# Fitting a nanobody to the helices of an Hpt domain

A helical protein surface poses an awkward chemical problem. Oily side chains sit a turn away from charged ones, so a binder has to cover the first kind without stranding the second away from water. Here the target is an Hpt domain-containing protein from Oscillospiraceae, and the binder is a 119-residue nanobody.

The target sequence, which may be one domain of the protein: MTTEELYRQIGGDYADTLRRLGSSERIQRFLSLFLREDSCRALADALREGRAEDAFRVAHSLKGMCLNLGLRALGAAADTMTEALRGGRIPPAADALYAEVKRAYDQVEAGTALLDTPN

The starting nanobody: QVQLAETGGGLVQPGGARTLSCAASESINSFHLLGWYRQAPGKPRELVAEIIFGRHETYGDSLKGRFTISRDNAANTVNLQMNNLAPEDTALYYCNAQNFMDFPLGDYWGQGTQVTVSS

This is the structural model for those sequences.
């Protein structure tokens, strides 16, 4: 599977991301490194432990990385979580918001694992 | 207002060595990408070396083994060690730093430092 096909499958913005990052090989590298940062687990840990300021910082960072990587669904889920956390408290809907982040994150992770080795 | 300043350029004899340094106005550990690029007259700017997410080094074609990128946290610099220099390495060398947490992408460049390899 090509990087362009991955973005088509996940509804990402490939053309904008290619313009920003310069090549499909660089996009693939950044996707892999992004996933290795394990932001979704860090968010889950902060939410479970009641660390609202940490959860906000993780969600906000996740949103920014998704915007730069053209990951529309994950970016939107991260944005919703970021806004819910902006008040400095764990929102009542935290579990539902996290479930949406996790679903979109897993879609990116699964698709990235199917990418062909760059030539 | 991130500012990058390159030093260490100058005239070098073939086979010689030189270290370039890039000083940053804020912590180098706040960036997701730190790198060196070069541009010879009449040629496009090309990647020399980069550190992505603080741990993955990538080098331009044929430069690995001669060129080494490193961070110096105490000096707050990103350094490029260049060995066995040849006339084709003559170029203006630029420091680059990127922050993926900002949208649009935080993308910062220095003014460049000239390296000239004589015959």

Every structure and binding outcome here is a computational estimate, and none has been measured. Numbering runs sequentially along each chain, with no antibody scheme. Each mutant is built on the best design so far, the current lead, and compared with it. The starting nanobody has no reliable modelled pose, so its residues have no contacts we can trust.

## F103Q

The first swap is F to Q at position 103, in the binder's CDR3 loop. Binding is expected to decrease relative to the current lead. The mutant has no dependable pose either, so contacts cannot say why trading an aromatic ring for an amide hurts.

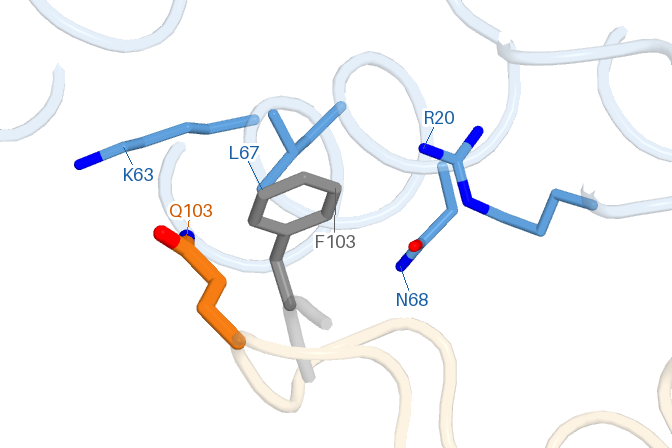
F103Q near target R20, K63, L67 and N68, with the old side chain in gray, the new one in orange and target residues in blue. Only one of the repeated predictions is pictured each time, with dashes for its possible hydrogen bonds; the text goes by what most predictions agree on, which may be fewer bonds.

## R55T

In CDR2, R to T at position 55 replaces a long, positive side chain with a short, neutral one. The predicted change in binding is essentially none. The pose stays uncertain, and the starting design remains the lead.

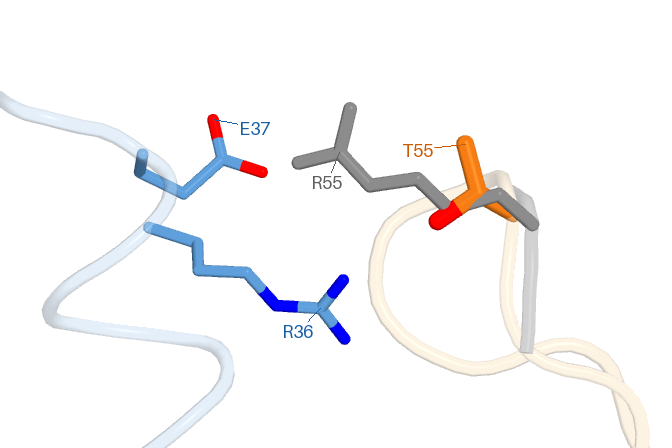
R55T with target R36 and E37.

## L33M and P104E

This mutant pairs L to M at position 33, in CDR1, with P to E at position 104, in CDR3. The computed verdict is that binding worsens. One swap adds flexibility and the other trades a rigid ring for a charge, but with no clear pose, neither can be singled out.

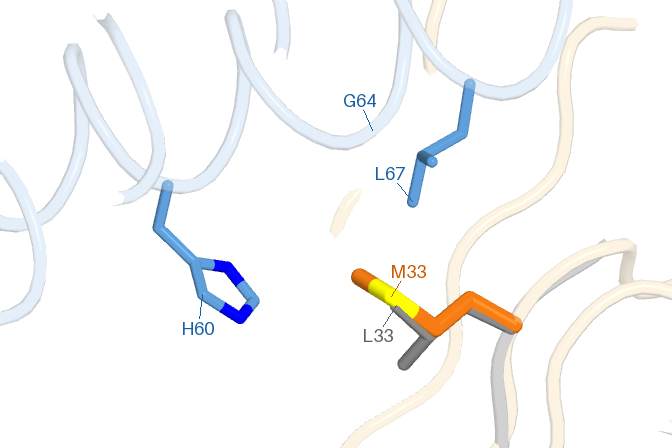
L33M near target H60, G64 and L67, with the old binder laid onto the new pose.

## R55Y and H56Q

Two CDR2 neighbours change together: R to Y at position 55 and H to Q at position 56. Predicted binding comes out about equal to the current lead. The nanobody still finds no settled placement, and neither swap is kept.

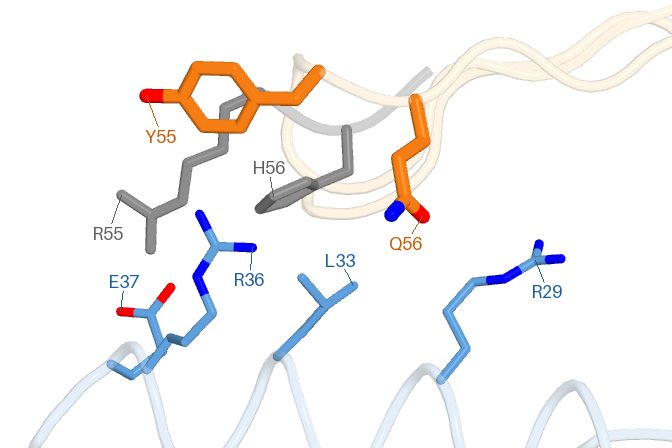
R55Y and H56Q with target R29, L33, R36 and E37.

## F53V and L105N

F to V at position 53 shrinks a CDR2 side chain, while L to N at position 105 makes a CDR3 side chain polar. Binding is expected to fall. Both swaps remove oily surface, which may matter, though there is no trustworthy pose to check that against.

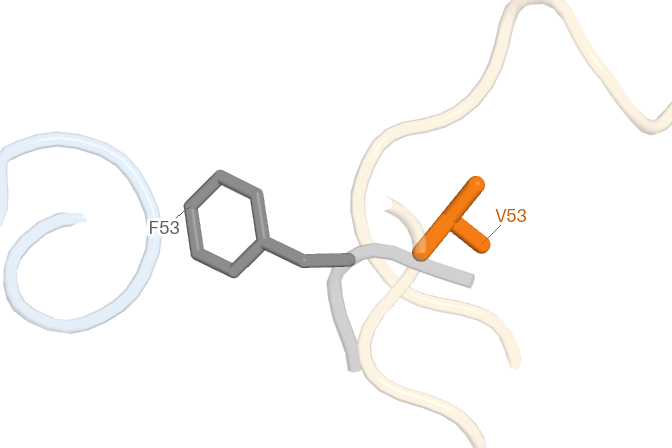
F53V with the old binder laid onto the new pose and no target residue close enough to draw.

## L33I and I52L

L to I at position 33 and I to L at position 52 exchange isomers, moving a branch point in CDR1 and another in CDR2. Predicted binding increases, and this mutant becomes the current lead.

A credible pose now appears. The binder's I33 rests against target F30, and its L52 touches target R29, F30 and L33. Since the swaps change neither size nor charge, the likely explanation is a better fit of shapes around F30. They arrive together, so they share the credit.

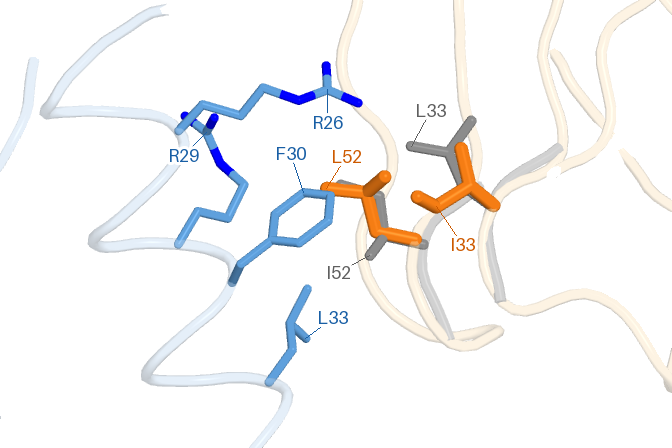
I52L and L33I with target R26, R29, F30 and L33.

## I33M and F103Q

Here I to M at position 33 joins F to Q at position 103. In the lead, I33 touches target F30, and F103 lies against target L67 and N68. Modelled binding worsens sharply, and the pose becomes unreliable. Q103 was also unfavorable alone in the starting design, which suggests the ring is useful, but M33 may add to the damage.

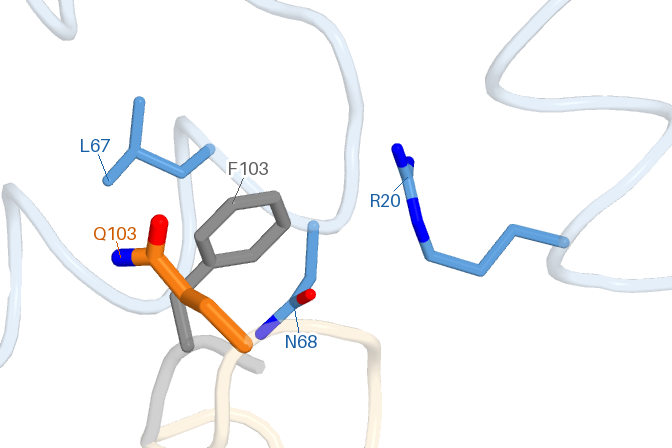
F103Q with target R20, L67 and N68.

## H32N and H56D

The swaps are H to N at position 32 and H to D at position 56. The binder's H32, in CDR1, has no consistent target contact. Its H56 hydrogen-bonds to target R29 and packs against both R29 and L33. With this pair, predicted binding comes out stronger, and the mutant takes over as lead.

D56 forms a salt bridge with target R29 and still touches target L33, while N32 makes no lasting contact. Elsewhere, the binder's E50 and T58 gain a salt bridge and a hydrogen bond to R29, and its M101 meets target M65. An acid beside an arginine is a plausible benefit, although the gain cannot be assigned to one swap or one bond.

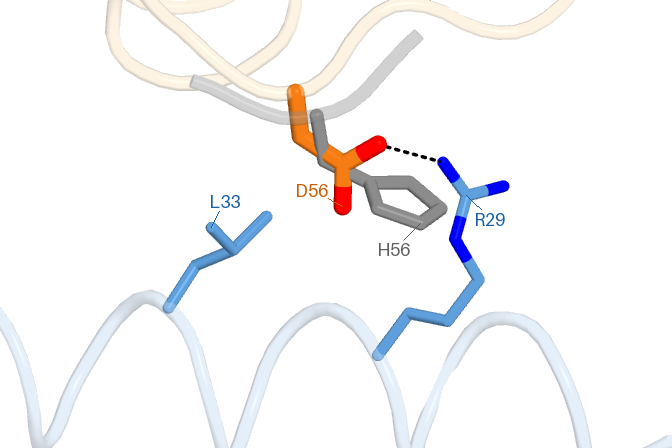
H56D with target R29 and L33.

## D56W and F100L

D to W at position 56 comes with F to L at position 100. D56 holds the bridge to target R29 and touches target L33. F100, in CDR3, nestles among target F30, M65, N68 and L69, and its backbone hydrogen-bonds to N68. Binding is expected to drop steeply. No convincing pose survives, and either the bulk at 56 or the missing ring at 100 could be responsible.

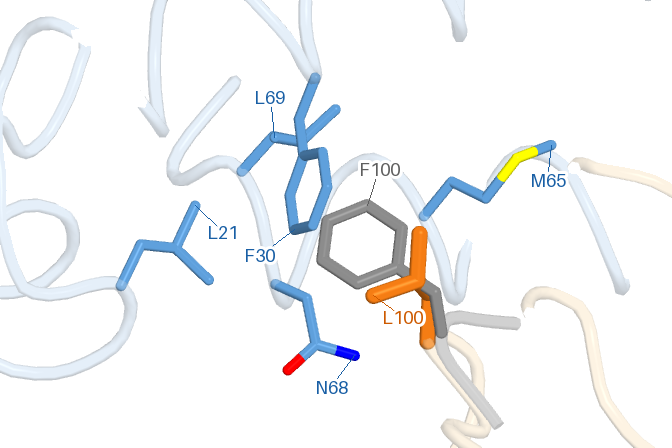
F100L with target L21, F30, M65, N68 and L69.

## F53L and F100Y

This mutant alters two aromatics, with F to L at position 53 and F to Y at position 100. F53 covers target F30, L33 and E37, while F100 occupies the largely oily patch beside target M65 and L69. The prediction is a large loss of binding, along with the pose. Both residues touch target F30, so packing there may suffer from two sides.

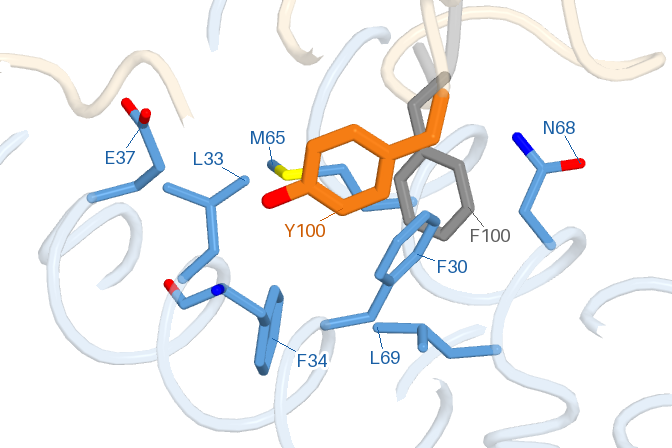
F100Y with target F30, L33, F34, E37, M65, N68 and L69.

## D56R and F103H

D to R at position 56 reverses the charge facing target R29. F to H at position 103 puts a smaller, more polar ring against target L67 and N68. The computed verdict is much worse binding, with no reliable pose. Repulsion between arginines and poorer packing on L67 are both reasonable suspects.

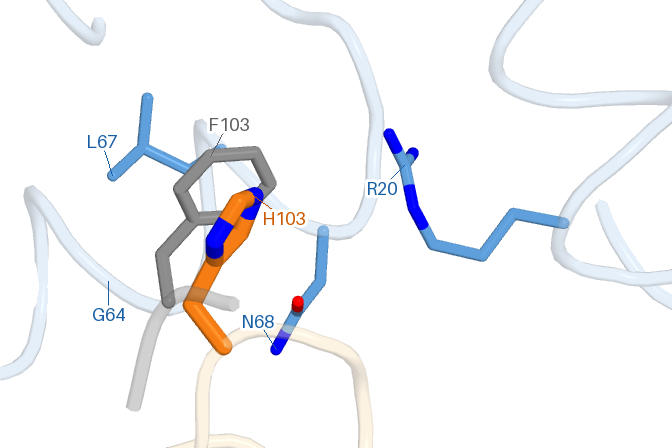
F103H with target R20, G64, L67 and N68.

## I33L and F100L

I to L at position 33 restores the starting residue, alongside F to L at position 100. Both outgoing residues touch target F30, and F100 also reaches M65, N68 and L69. Predicted binding comes out far weaker than the current lead.

This time a pose remains. The binder's L33 still meets target F30, and L100 keeps F30, N68 and the backbone hydrogen bond, but loses M65 and L69. Leucine seems too small to fill the space that the ring does, though the swap at 33 may also contribute.

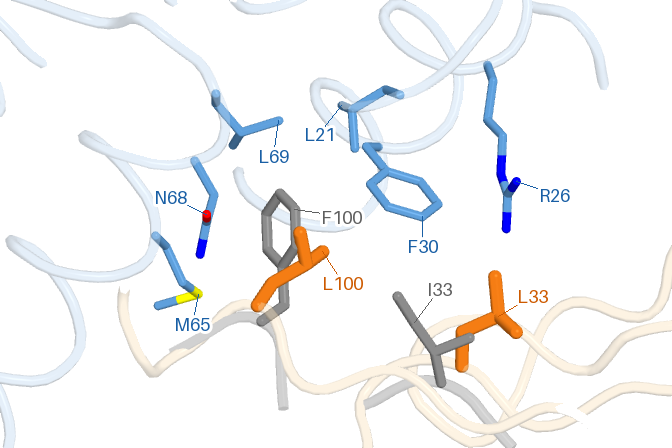
F100L and I33L with target L21, R26, F30, M65, N68 and L69.

## L52T

L to T at position 52 shortens a side chain that lies against target F30 and L33. Binding is expected to decrease.

T52 reaches only target L33, and the nanobody shifts. Its F53 lets go of target F30 and L33, and its E50 loses a salt bridge to target R26. New contacts form, from binder I33 to target L33, D56 to R36 and Q98 to R26, but apparently do not compensate. Leucine's reach probably helps seat CDR2 on F30.

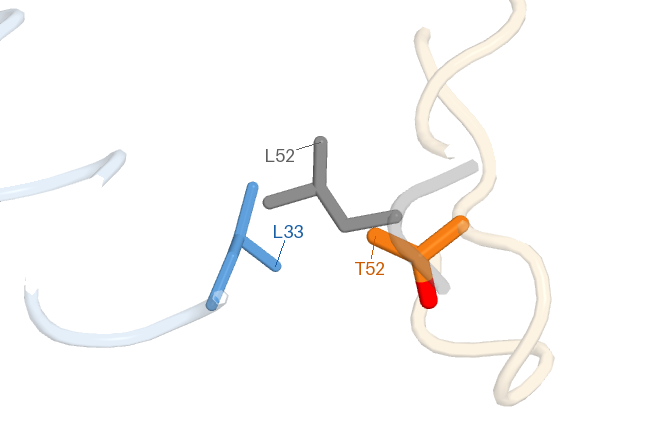
L52T with target L33, the old binder laid onto the new pose.

## F100Y

Alone, F to Y at position 100 adds just a hydroxyl to the ring that sits among target F30, M65, N68 and L69. Predicted binding falls a long way, and the pose is no longer dependable. The likely reason is that this snug, oily spot offers a hydroxyl no room or no partner. This swap could by itself account for the loss seen when it accompanied F53L.

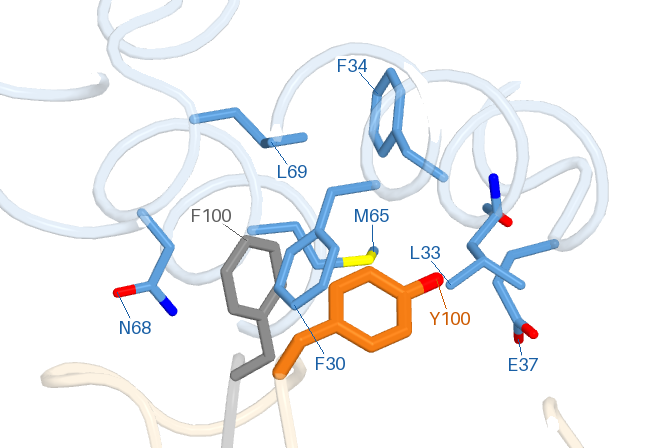
F100Y with target F30, L33, F34, E37, M65, N68 and L69.

## F53R

F to R at position 53 puts a positive charge in place of the ring covering target F30, L33 and E37. In the model, binding holds steady, and the lead is unchanged.

R53 forms a salt bridge with target E37 and gives up the ring's packing. As the pose shifts, binder N32 hydrogen-bonds to target E37, Q98 does the same to R26, and I33 touches target L33. Lost are the binder's E50 bridge to R26, its L52 contact with F30 and its D56 contact with L33. This looks like an even trade of packing for polar bonds.

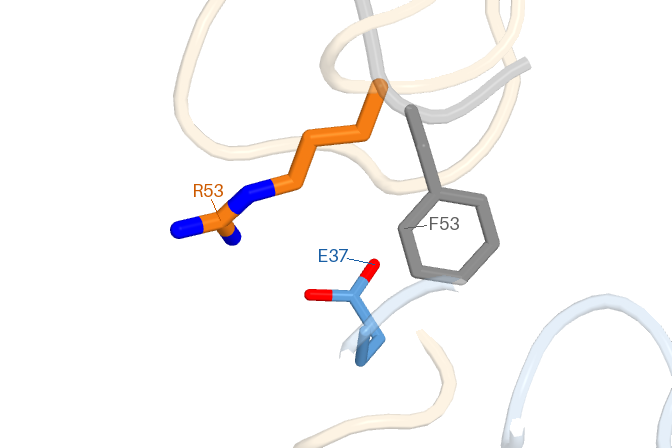
F53R with target E37, the old binder laid onto the new pose.

## E50Y and F100L

E to Y at position 50, in CDR2, is combined with F to L at position 100. E50 bridges target R26 and R29, and F100 fills the patch by target F30, M65 and L69. Predicted binding comes out much weaker, with no settled pose. Removing the acid could be costly, but every mutant carrying L100 has fared badly, so the share due to Y50 is unclear.

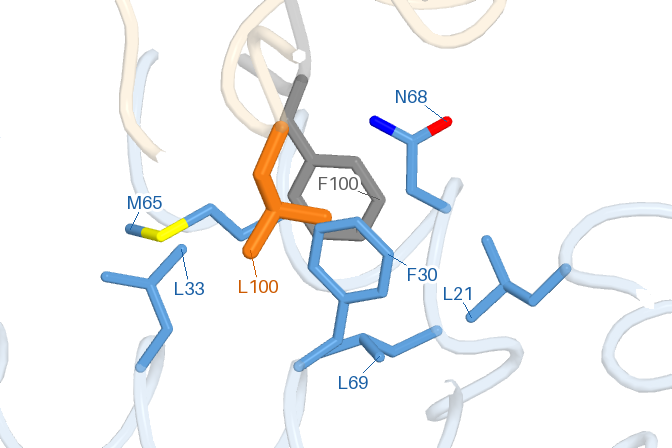
F100L with target L21, F30, L33, M65, N68 and L69.

## D56Q

D to Q at position 56 puts a longer, neutral amide in place of the acid that bridges target R29 and touches target L33. Binding is expected to increase, and this mutant becomes the current lead.

Q56 simply packs against R29. Its predecessor's salt bridge is gone, as are the bonds from binder E50 and T58 to that arginine. The contacts do not explain the gain, though a neutral residue may cost less to pull out of water. Evidently the model does not need a negative charge here. Q56 brought no gain alongside Y55 in the starting design, so its value may depend on its surroundings.

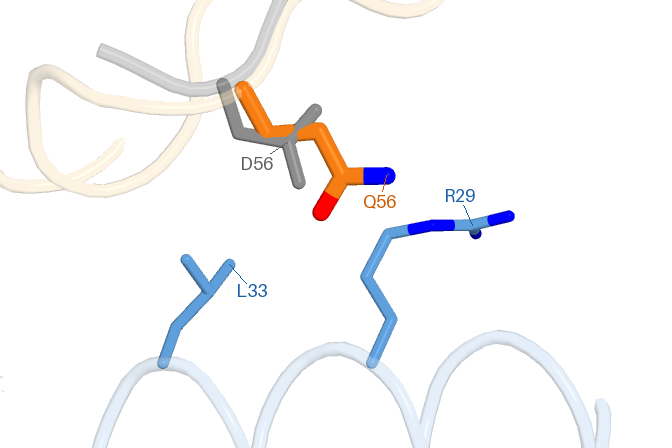
D56Q with target R29 and L33.

## G54V

G to V at position 54 adds a branched side chain at a CDR2 residue with no consistent target contact. The prediction is a steep decline in binding, and the pose turns uncertain. Glycine permits backbone angles and tight spaces that valine does not, so it may shape the loop that presents L52 and F53.

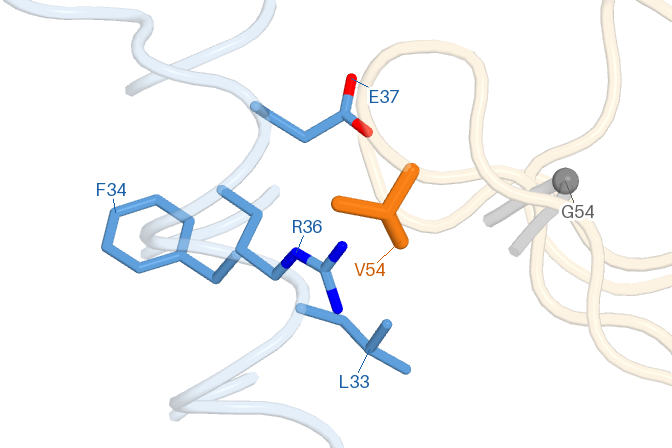
G54V near target L33, F34, R36 and E37, with the mutant laid onto the earlier design's pose.

## I33M and F103Q with Q56

I to M at position 33 and F to Q at position 103 are now made on the lead carrying Q56. As before, I33 touches target F30, and F103 touches target L67 and N68. Modelled binding worsens greatly, leaving no credible pose. Q56 does not rescue the pair, which probably disturbs packing at one or both sites.

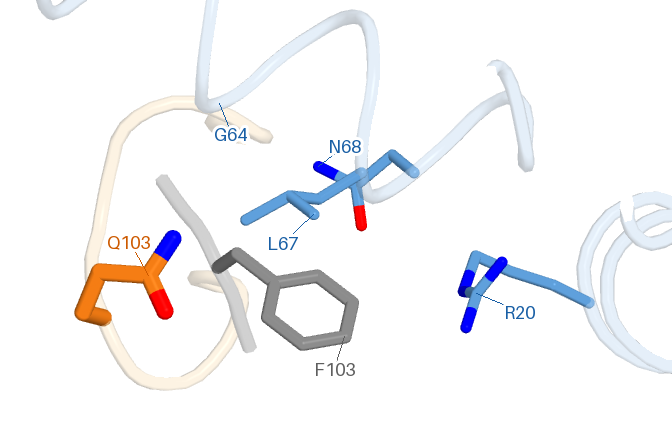
F103Q near target R20, G64, L67 and N68, with the mutant laid onto the earlier design's pose.

## The resulting design

The best design overall is the D56Q mutant, which differs from the start by H32N, L33I, I52L and H56Q. Its predicted binding is far better than the starting nanobody's, although the modelled interface is only moderately confident.

Its sequence: QVQLAETGGGLVQPGGARTLSCAASESINSFNILGWYRQAPGKPRELVAEILFGRQETYGDSLKGRFTISRDNAANTVNLQMNNLAPEDTALYYCNAQNFMDFPLGDYWGQGTQVTVSS

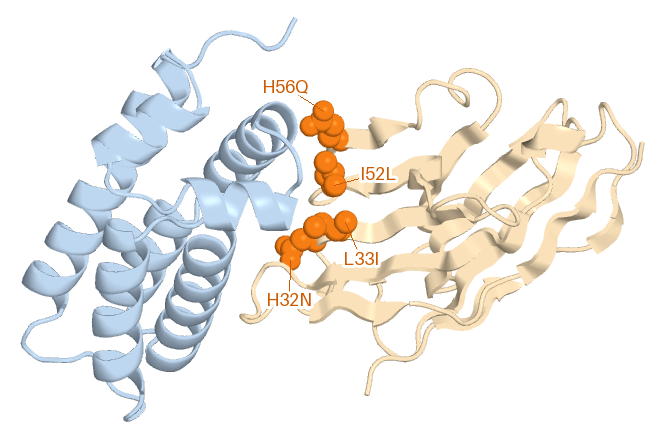
The whole final complex, with the target in pale blue, the binder in pale orange and side chains that differ from the start as orange spheres.

## What this target wants

The predictions favor close, oily packing around target F30, supplied by the binder's I33, L52, F53 and F100. Phenylalanine at 100 is the clearest preference: in the final model it also touches target L21, M65, N68 and L69. The rest of CDR3 extends that grip, with M101 on target S61 and M65, F103 on L67 and N68, and L105 on N68. The backbones of binder F100 and D102 hydrogen-bond to N68 too.

The charged rim looks more flexible. Binder E50 pairs with target R26, while neutral Q56 is preferred to aspartate beside R29. Position 53 accepts either a packing ring or an arginine that reaches target E37. Binder R55 touches target L33 but sits near the like charge of R36, and its swaps were tried only before a reliable pose emerged.

The predictions argue against a hydroxyl at 100, a short polar residue at 52, valine in place of G54 and glutamine at 103. Leucine at 100, methionine at 33, histidine at 103 and tryptophan or arginine at 56 also look risky, though each was seen only in a pair. Overall, the models favor keeping the oily core snug and the CDR2 glycine intact over adding salt bridges for their own sake.